Interviewer: The target is a peptidase M24 domain-containing protein: MTASLPSDLSHYTAAQDIARAVLTDITAHIVPGASEVSVHKACHDLMLAHGATDFWGNTPAFVLAGERLRLSVFDSSYVPSPKLFGENETITIDVGPRIDDYFGDSARTYFLRNGIIVSAAEAGEEEGEAMDFEAYLHGVFIKTVQPDMTFGDVHQKMSALVSENGYENLDLLDAYGHSIAASTDDFIIMEKRNERLLGDVNYFTFEPHIAKVGSSLAVKYEEIYYFDHGLVKMV

The starting binder is a nanobody, numbered sequentially rather than by an antibody scheme: QLQLVESGGGLVQAGGSMRLSCAASGSIIFYEMGWHRQAPGKQRELVAAIVKTQTVYDDSVKGRFTISRDNTKNTVYLQMNSLKVEDTAVYYCARKRHYRSGGREYWGQGTQVTVSS

Co-folded model of the target and the binder:
């Protein structure tokens, strides 16, 4: 089965480029003495500076640090914490810029250690293992998803991998992603037994929010994907 | 077209209780369901919201109001206890997507709650 290239890919690419640019530029704002409040404001300002015309909902970014890493938040529940970062902090940032009717949606995890941003491996053994597992999940996703798989098929595969490796899914709905569709009211969730086909939509996210069972460390990594003649690709 | 229909509003004396209901014509399971209110001359403000079992409340109603849902009836409730004159408003039910997925928000027509001293 071959899914054709989406006709509006260049527009979604522009929006997603803003998301990734913000997630790169925000590192200058993740310093001791910052907070979720100040980083959230910086995300907002960076999105506008990179050309976003609006955002998803009322909350342009979810910034979660430290003990709040395990929270799965929604638009109405998110209030950025004013708690100041020390020299050591772990932060997830999930941004959703908009250009007209075209949406970006990306998330990253950052490790502040001894006052500077470091790699997961430099942050610690558990941090390195968790981000390696995120990369593994995304690698399996890219290698295995096909247009004739259902959202539920992907959920089942990812749930098995997450559970078998001693991790848990922290998403409020136990989901690993969702469709993006500007022109329909359909909201298709990568959740248990969802029989909708991946090939029936143009764009979908993959966004594991996971923690090792019993750990206070949680990580998230999110990208948008599409099919190009049956091959899954990152926007 | 999703429809949201509020019921249960009316007149109540201060200190009293009231339960609002919001019946949806479609599924609410994967959505943020919320109650908002608008007093005369004021902007519409969030009162309470729920996604699955996670809830959030405006500080002015914490401890007095409880949001809940019955997914088999596609219905959301707002139990309002210890009502104050300040709670007088039109109360609206809303269904929103809690992820950044686009799409529209749906709103009910509203139900009047009037709290008399």
């Amino acid at each position: 089965m071959t899914a054709s290239l989406p006709s509006d890919l260049s527009h979604y690419t522009a929006a997603q480029d803003i998301a990734r640019a913000v997630l790169t530029d925000i590192t200058a704002h993740i310093v001791p003495g910052a907070s979720e409040v100040s980083v959230h404001k910086a995300c907002h300002d960076l999105m506008l500076a990179h050309g976003a015309t609006d955002f998803w909902g009322n909350t342009p970014a979810f910034v979660l640090a430290g003990e709040r890493l395990r929270l799965s938040v929604f638009d109405s529940s998110y209030v950025p914490s004013p708690k100041l970062f020390g020299e050591n902090e772990t932060i997830t940032i999930d941004v959703g810029p908009r250009i007209d009717d075209y949406f970006g949606d990306s998330a990253r995890t950052y490790f502040l250690r001894n006052g500077i941003i470091v790699s997961a491996a430099e942050a610690g053994e558990e941090e390195g293992e968790a981000m390696d597992f995120e990369a593994y999940l995304h690698g399996v996703f890219i290698k295995t998803v096909q247009p004739d798989m259902t959202f539920g098929d992907v959920h089942q595969k990812m749930s098995a991998l997450v559970s078998e490796n001693g991790y848990e899914n922290l998403d409020l709905l136990d989901a690993y992603g969702h469709s993006i569709a500007a022109s329909t009211d359909d909201f298709i969730i990568m959740e248990k037994r969802n029989e909708r086909l991946l090939g029936d939509v143009n764009y979908f996210t993959f966004e594991p929010h996971i923690a090792k069972v019993g750990s206070s460390l949680a990580v998230k990594y999110e990208e948008i994907y599409y099919f190009d003649h049956g091959l899954v690709k990152m926007v | 077209q999703l429809q949201l229909v509020e019921s249960g509003g009316g007149l109540v004396q201060a200190g009293g209780s009231m339960r609002l209901s919001c019946a949806a014509s479609g599924s609410i399971i994967f959505y943020e369901m919320g109650w908002h209110r608008q007093a005369p001359g004021k902007q519409r403000e969030l009162v309470a919201a729920i996604v699955k079992t996670q809830t959030v409340y405006d500080d002015s109603v914490k401890g007095r109001f409880t949001i809940s849902r019955d997914n088999t009836k596609n219905t959301v409730y707002l139990q309002m206890n210890s009502l104050k004159v300040e709670d007088t408003a039109v109360y609206y039910c809303a269904r929103k997507r809690h992820y950044r997925s686009g799409g529209r928000e749906y709103w009910g027509q509203g139900t009047q709650v009037t709290v008399s001293s």

What does the site look like?

Designer: Structures and outcomes here are all computed predictions, not measurements. The target offers hydrophobic surfaces at Trp56, Phe74, Leu172, Leu173 and Phe187, interspersed with the acidic Asp94, Asp171, Asp185 and Glu191. All three binder loops, CDR1, CDR2 and CDR3, meet this site.

Interviewer: What's S101N likely to do to binding?

Designer: Likely diminish it. The binder's Ser101, in CDR3, rests against target Phe187, and with asparagine the complex has no reliable predicted arrangement. The larger amide may not fit, so serine stays.

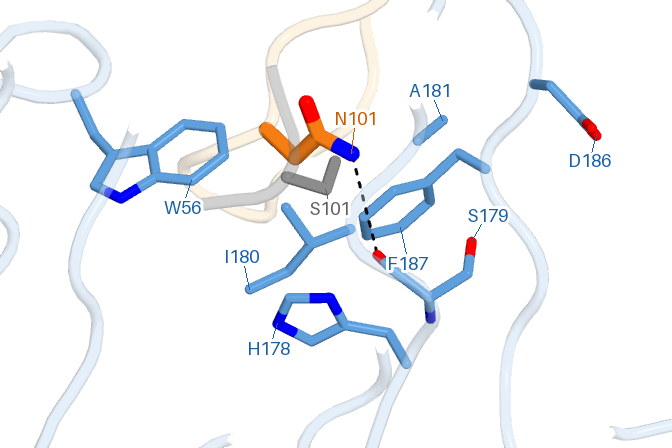
S101N near target Trp56 and Phe187, with the old side chain gray, the new one orange and target residues blue. Each close-up shows one of several predicted models, with close polar atoms joined by dashes; only those that persist from model to model count as bonds in the text.

Interviewer: Tell me what Q54F with R100V does to affinity.

Designer: It lowers predicted affinity sharply. The binder's Gln54, in CDR2, touches target Leu172, while Arg100, in CDR3, lies against target Trp56 and Phe62, hydrogen-bonds to the backbone and forms a salt bridge with Asp94. The variant cannot be placed with confidence. Valine lacks arginine's reach and charge, a plausible cause, though Q54F may contribute.

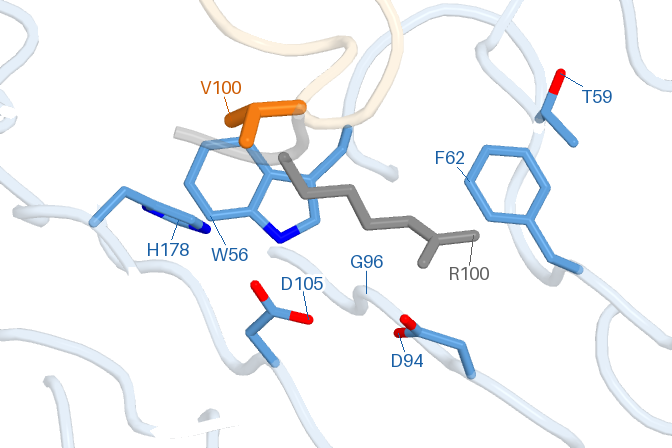
R100V, overlaid on the earlier pose, near target Trp56, Phe62 and Asp94.

Interviewer: Rank E32L with R97N against the best design so far.

Designer: The starting design is predicted to bind far more strongly. Its Glu32, in CDR1, leans on target Phe74 and hydrogen-bonds to Ser76. Its Arg97, in CDR3, touches target Phe187 and bonds to the Asp185 backbone. Leucine's side chain cannot hydrogen-bond and asparagine may fall short, but the variant's placement is too uncertain to say which matters.

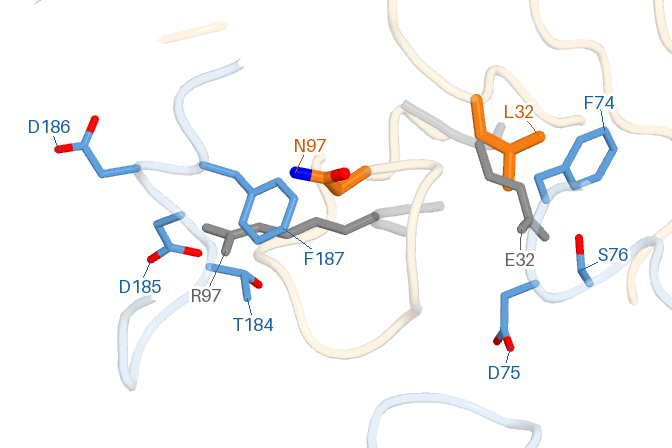
E32L and R97N near target Phe74, Ser76, Asp185 and Phe187.

Interviewer: Evaluate K52R with Y99F: better binder, worse or equivalent?

Designer: Worse, as modelled. The binder's Lys52, in CDR2, contacts target Leu173, and Tyr99, in CDR3, hydrogen-bonds to target Asp171 beside His178 and Phe187. No dependable pose emerges afterward. Removing the hydroxyl may leave that aspartate without a partner, although the bulkier arginine could also cost something.

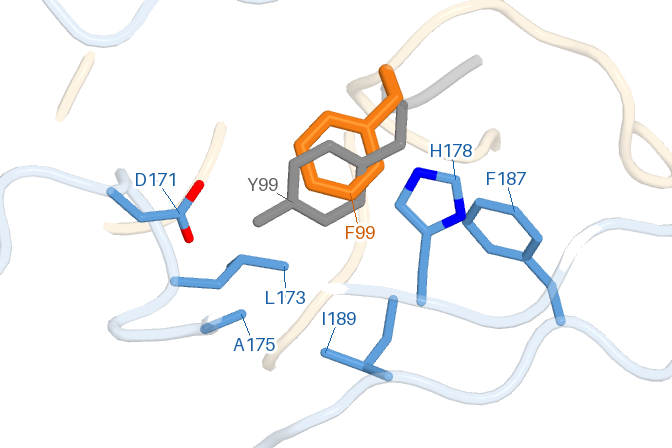
Y99F near target Asp171, His178 and Phe187.

Interviewer: Give me a call on E32Q with S101T: keep, cut or indifferent?

Designer: Cut; predicted binding worsens greatly, and the binder's position becomes unclear. Glutamine removes the charge from the partner of target Ser76, and threonine adds a branch beside target Phe187. Both look conservative, yet the pair is poorly tolerated.

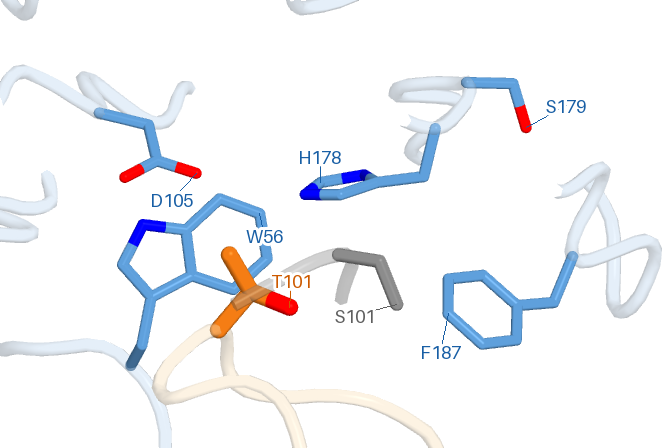
S101T, overlaid on the earlier pose, near target Trp56, His178 and Phe187.

Interviewer: What are E32G and R97H likely to do together?

Designer: Likely weaken binding severely. Glycine has no side chain to offer target Phe74 or Ser76, and histidine may not reach the target's Asp185 backbone. That is inference from the old contacts, since the new ones cannot be trusted.

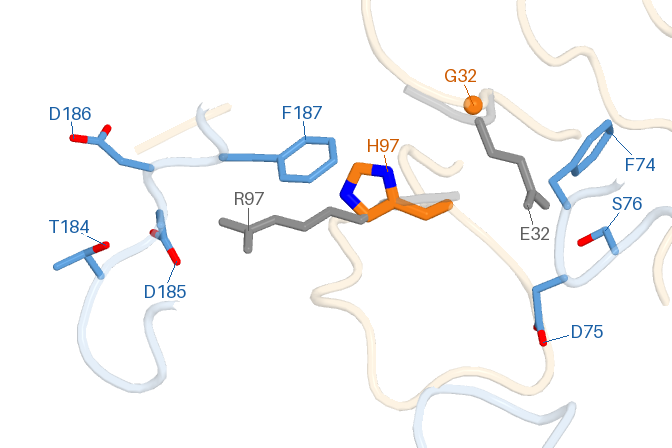
E32G and R97H, overlaid on the earlier pose, near target Phe74, Ser76 and Asp185.

Interviewer: What does Y31R with R100T do to affinity?

Designer: It lowers computed affinity a great deal, leaving no settled pose. The binder's Tyr31, in CDR1, gives up an aromatic contact with target Phe187, and threonine cannot replace the salt bridge to target Asp94. Either loss could matter.

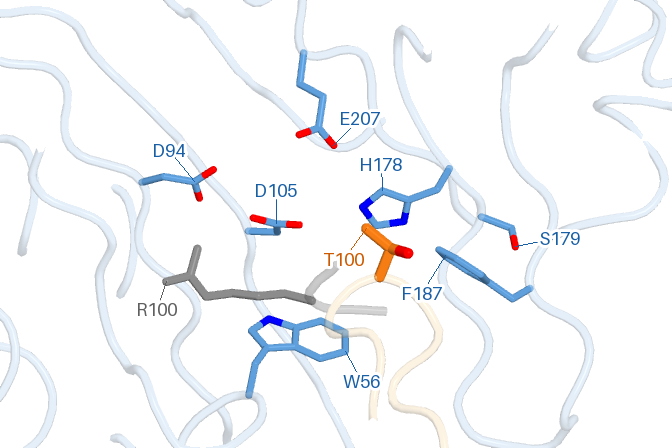
R100T, overlaid on the earlier pose, near target Trp56, Asp94 and Asp105.

Interviewer: Which binds more strongly, S101I or the best design so far?

Designer: The starting design, by prediction, so it remains the reference. Isoleucine might seem a good neighbour for target Phe187, but it yields no convincing complex. With both a polar and a hydrophobic replacement doing worse alone, limited room at binder position 101 is a reasonable inference.

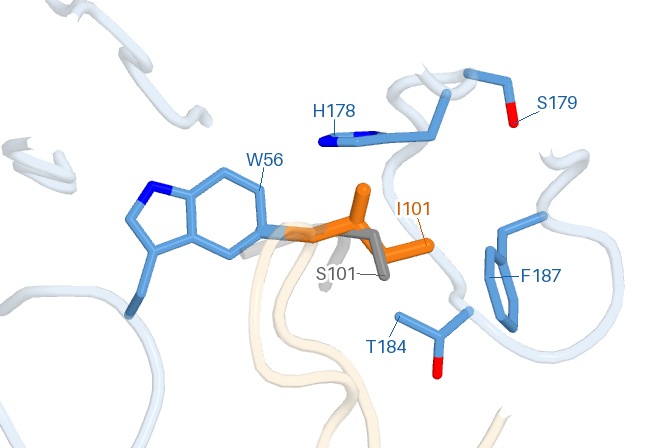
S101I near target Trp56, His178 and Phe187.

Interviewer: Is H98P with G103A better, worse or equivalent?

Designer: A far better predicted binder, and both CDR3 mutations carry forward. The binder's His98 contacts target Phe74 and Leu173; Pro98 instead meets target Phe187 and makes a backbone-to-backbone hydrogen bond with Asp75. Binder Gly103 has no steady contact, and alanine only grazes target Ala182. Both mutations restrict backbone motion and may hold the loop in a useful shape, but their effects cannot be separated.

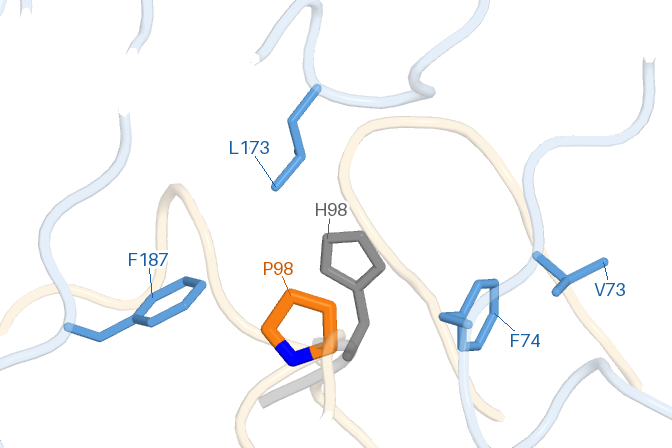
H98P near target Phe74, Leu173 and Phe187.

Interviewer: Your call on Y99K?

Designer: Keep; modelled binding improves greatly. Lysine preserves tyrosine's contacts with target Leu173, His178 and Phe187, while the hydrogen bond to Asp171 becomes a salt bridge. A hydrocarbon stem with a positive tip probably suits that mixed surface. Elsewhere, binder Gln54 gains contacts with target Ser72 and Phe74, binder Arg97 meets target Trp56, and binder Val56 loses target Ser76.

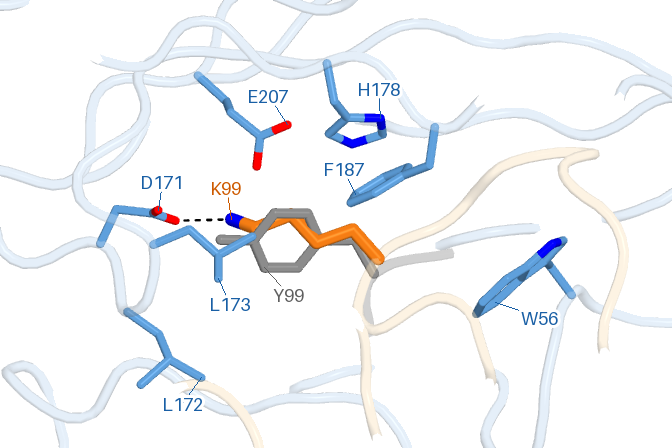
Y99K near target Asp171, Leu173, His178 and Phe187.

Interviewer: What's E32P with A103L likely to do?

Designer: Likely diminish binding drastically, with no credible pose. Proline removes the side-chain bond to target Ser76 and may distort CDR1. Binder Ala103 now sits against target Phe187, where leucine could be crowded. Neither mutation is kept.

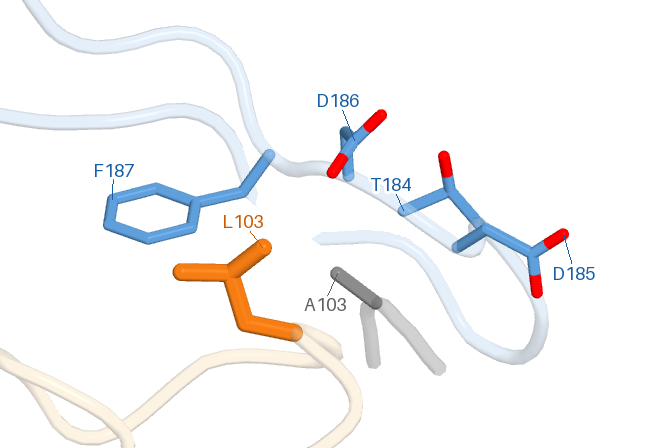
A103L near target Asp185 and Phe187.

Interviewer: Tell me what F30N with R97P does to affinity.

Designer: It raises predicted affinity, making this the best design so far. In CDR1, binder Phe30 lies against target Ile189 and Glu191; asparagine keeps the first contact and hydrogen-bonds to the glutamate, plausibly a better match for an acid. Binder Pro97 retains arginine's contact with target Trp56, adds Phe187 and may stiffen CDR3. The gain belongs to the pair.

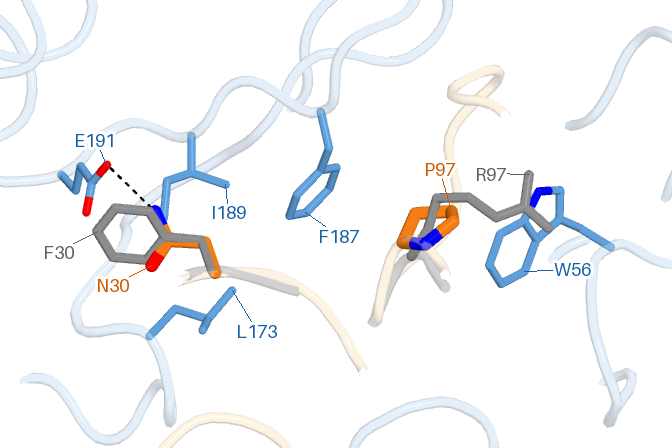
F30N and R97P near target Trp56, Phe187, Ile189 and Glu191.

Interviewer: Rank Q54E with R104S against that design.

Designer: They look equivalent in the predictions, so the mutations are not adopted. Binder Gln54 bonds to target Ser77 and the Ser72 backbone and contacts Phe74 and Leu172, whereas glutamate only brushes Phe74. Binder Ala49 also loses that ring. In CDR3, Ser104 replaces a salt bridge to target Asp185 with a hydrogen bond. The contacts don't explain why these losses cost so little.

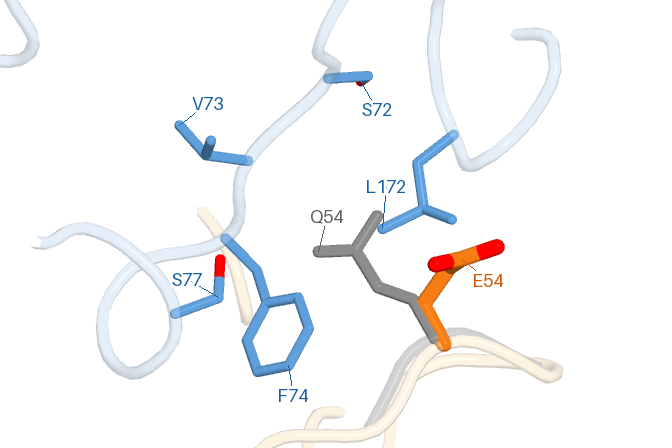
Q54E near target Ser72, Phe74, Ser77 and Leu172.

Interviewer: Evaluate R100Y with G102L.

Designer: A worse binder, as computed. Tyrosine keeps arginine's packing and bonds to the target's Pro60 backbone, but loses salt bridges that by now involve both target Asp94 and Asp105. In CDR3, Leu102 keeps glycine's backbone bond to target Ile180 and adds contacts with target Phe103 and Ala181. Binder Lys99 gains a salt bridge to target Glu207, while binder Glu32 approaches the like-charged target Asp75. The lost positive charge is my suspect, though it is not isolated.

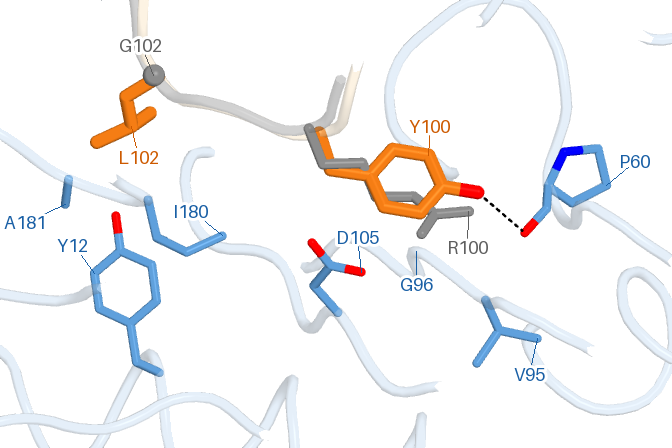
R100Y and G102L near target Pro60, Asp105, Ile180 and Ala181.

Interviewer: Keep, cut or indifferent on N30E with A49L?

Designer: Cut; expected binding worsens. Binder Glu30 trades the hydrogen bond to target Glu191 for a probable repulsion between acids. In CDR2, Ala49 sits against target Phe74, but leucine only skims Phe74 and Ser76, and binder Val56 loses its hold on the ring. Charge and bulk may both contribute.

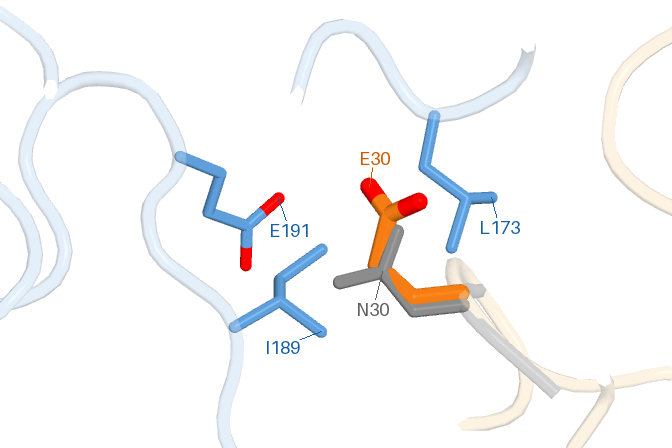
N30E near target Leu173, Ile189 and Glu191.

Interviewer: What's E32K with P97R likely to do to binding?

Designer: Likely reduce it steeply, and the pose becomes unreliable. Lysine reverses the charge beside target Phe74 and Ser76, while arginine replaces the proline against target Trp56 and Phe187. Earlier designs accommodate Arg97, so suspicion falls more on E32K, without proof.

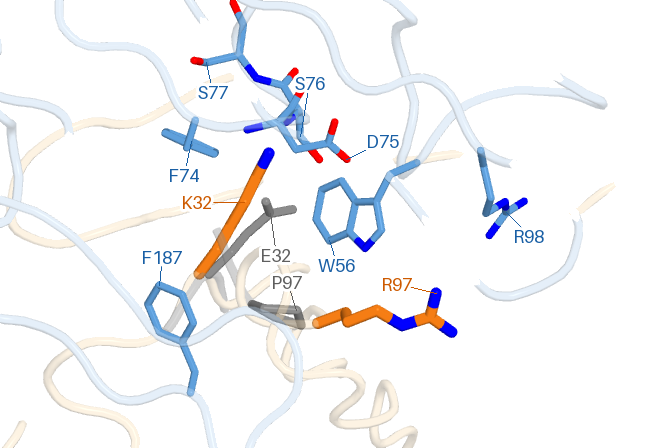
E32K and P97R, overlaid on the earlier pose, near target Trp56, Phe74, Ser76 and Phe187.

Interviewer: What does P97L with K99R do to affinity?

Designer: It leaves predicted affinity about unchanged, so neither carries forward. Leucine covers target Trp56 and Phe187 as proline does. Arginine keeps the salt bridge to target Asp171 and adds hydrogen bonds to Ser72 and the Val73 backbone, while binder Tyr31 loses its bond to the target's Phe187 backbone. The changes may balance out.

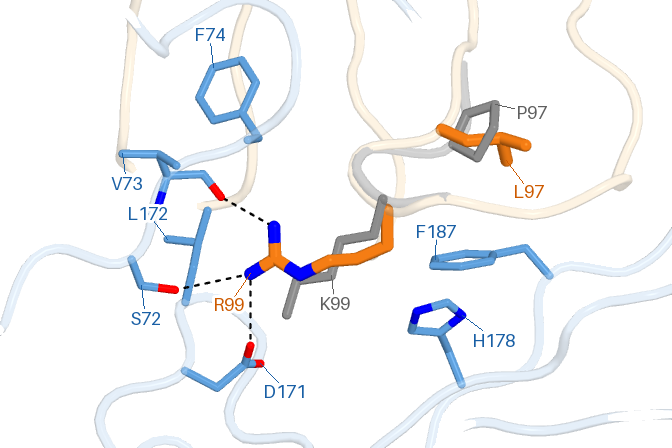
P97L and K99R near target Ser72, Val73, Asp171 and Phe187.

Interviewer: Which design ranks best overall?

Designer: The one carrying F30N, R97P, H98P, Y99K and G103A. It has a confidently modelled interface and is predicted to bind far better than the start: QLQLVESGGGLVQAGGSMRLSCAASGSIINYEMGWHRQAPGKQRELVAAIVKTQTVYDDSVKGRFTISRDNTKNTVYLQMNSLKVEDTAVYYCARKPPKRSGAREYWGQGTQVTVSS

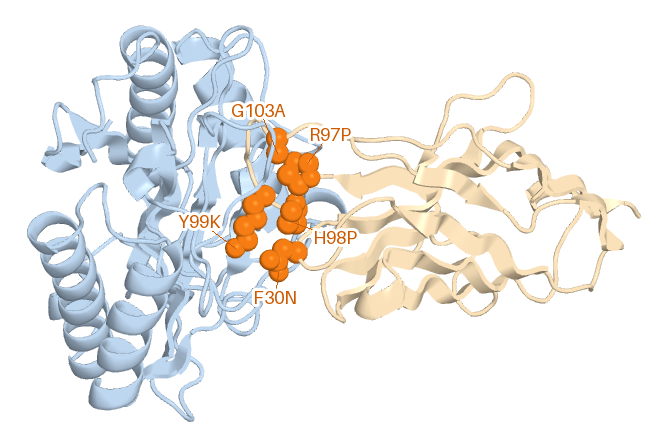
The final complex, with the target pale blue, the binder pale orange and side chains that differ from the start as orange spheres.

Interviewer: What does this target want from a binder?

Designer: The predictions favor a CDR3 that brings positive charges to the target's aspartates: Arg100 for Asp94 and Asp105, and lysine, or possibly arginine, at 99 for Asp171. Y99K is the only gain traced to a single mutation. Around those charges, they favor Pro98, Ala103 and a nonpolar proline or leucine at 97, all against target Phe187, along with a small serine at 101. In CDR1, they favor Asn30 facing target Glu191 and Glu32 beside target Phe74 and Ser76. Binder positions 54 and 104 appear more forgiving.

They disfavor larger side chains at binder position 101. They also argue against replacing Glu32 or Arg100, removing the polar group at 99, placing an acid at 30, or putting leucine at 49 or 103, though those warnings all rest on paired mutations.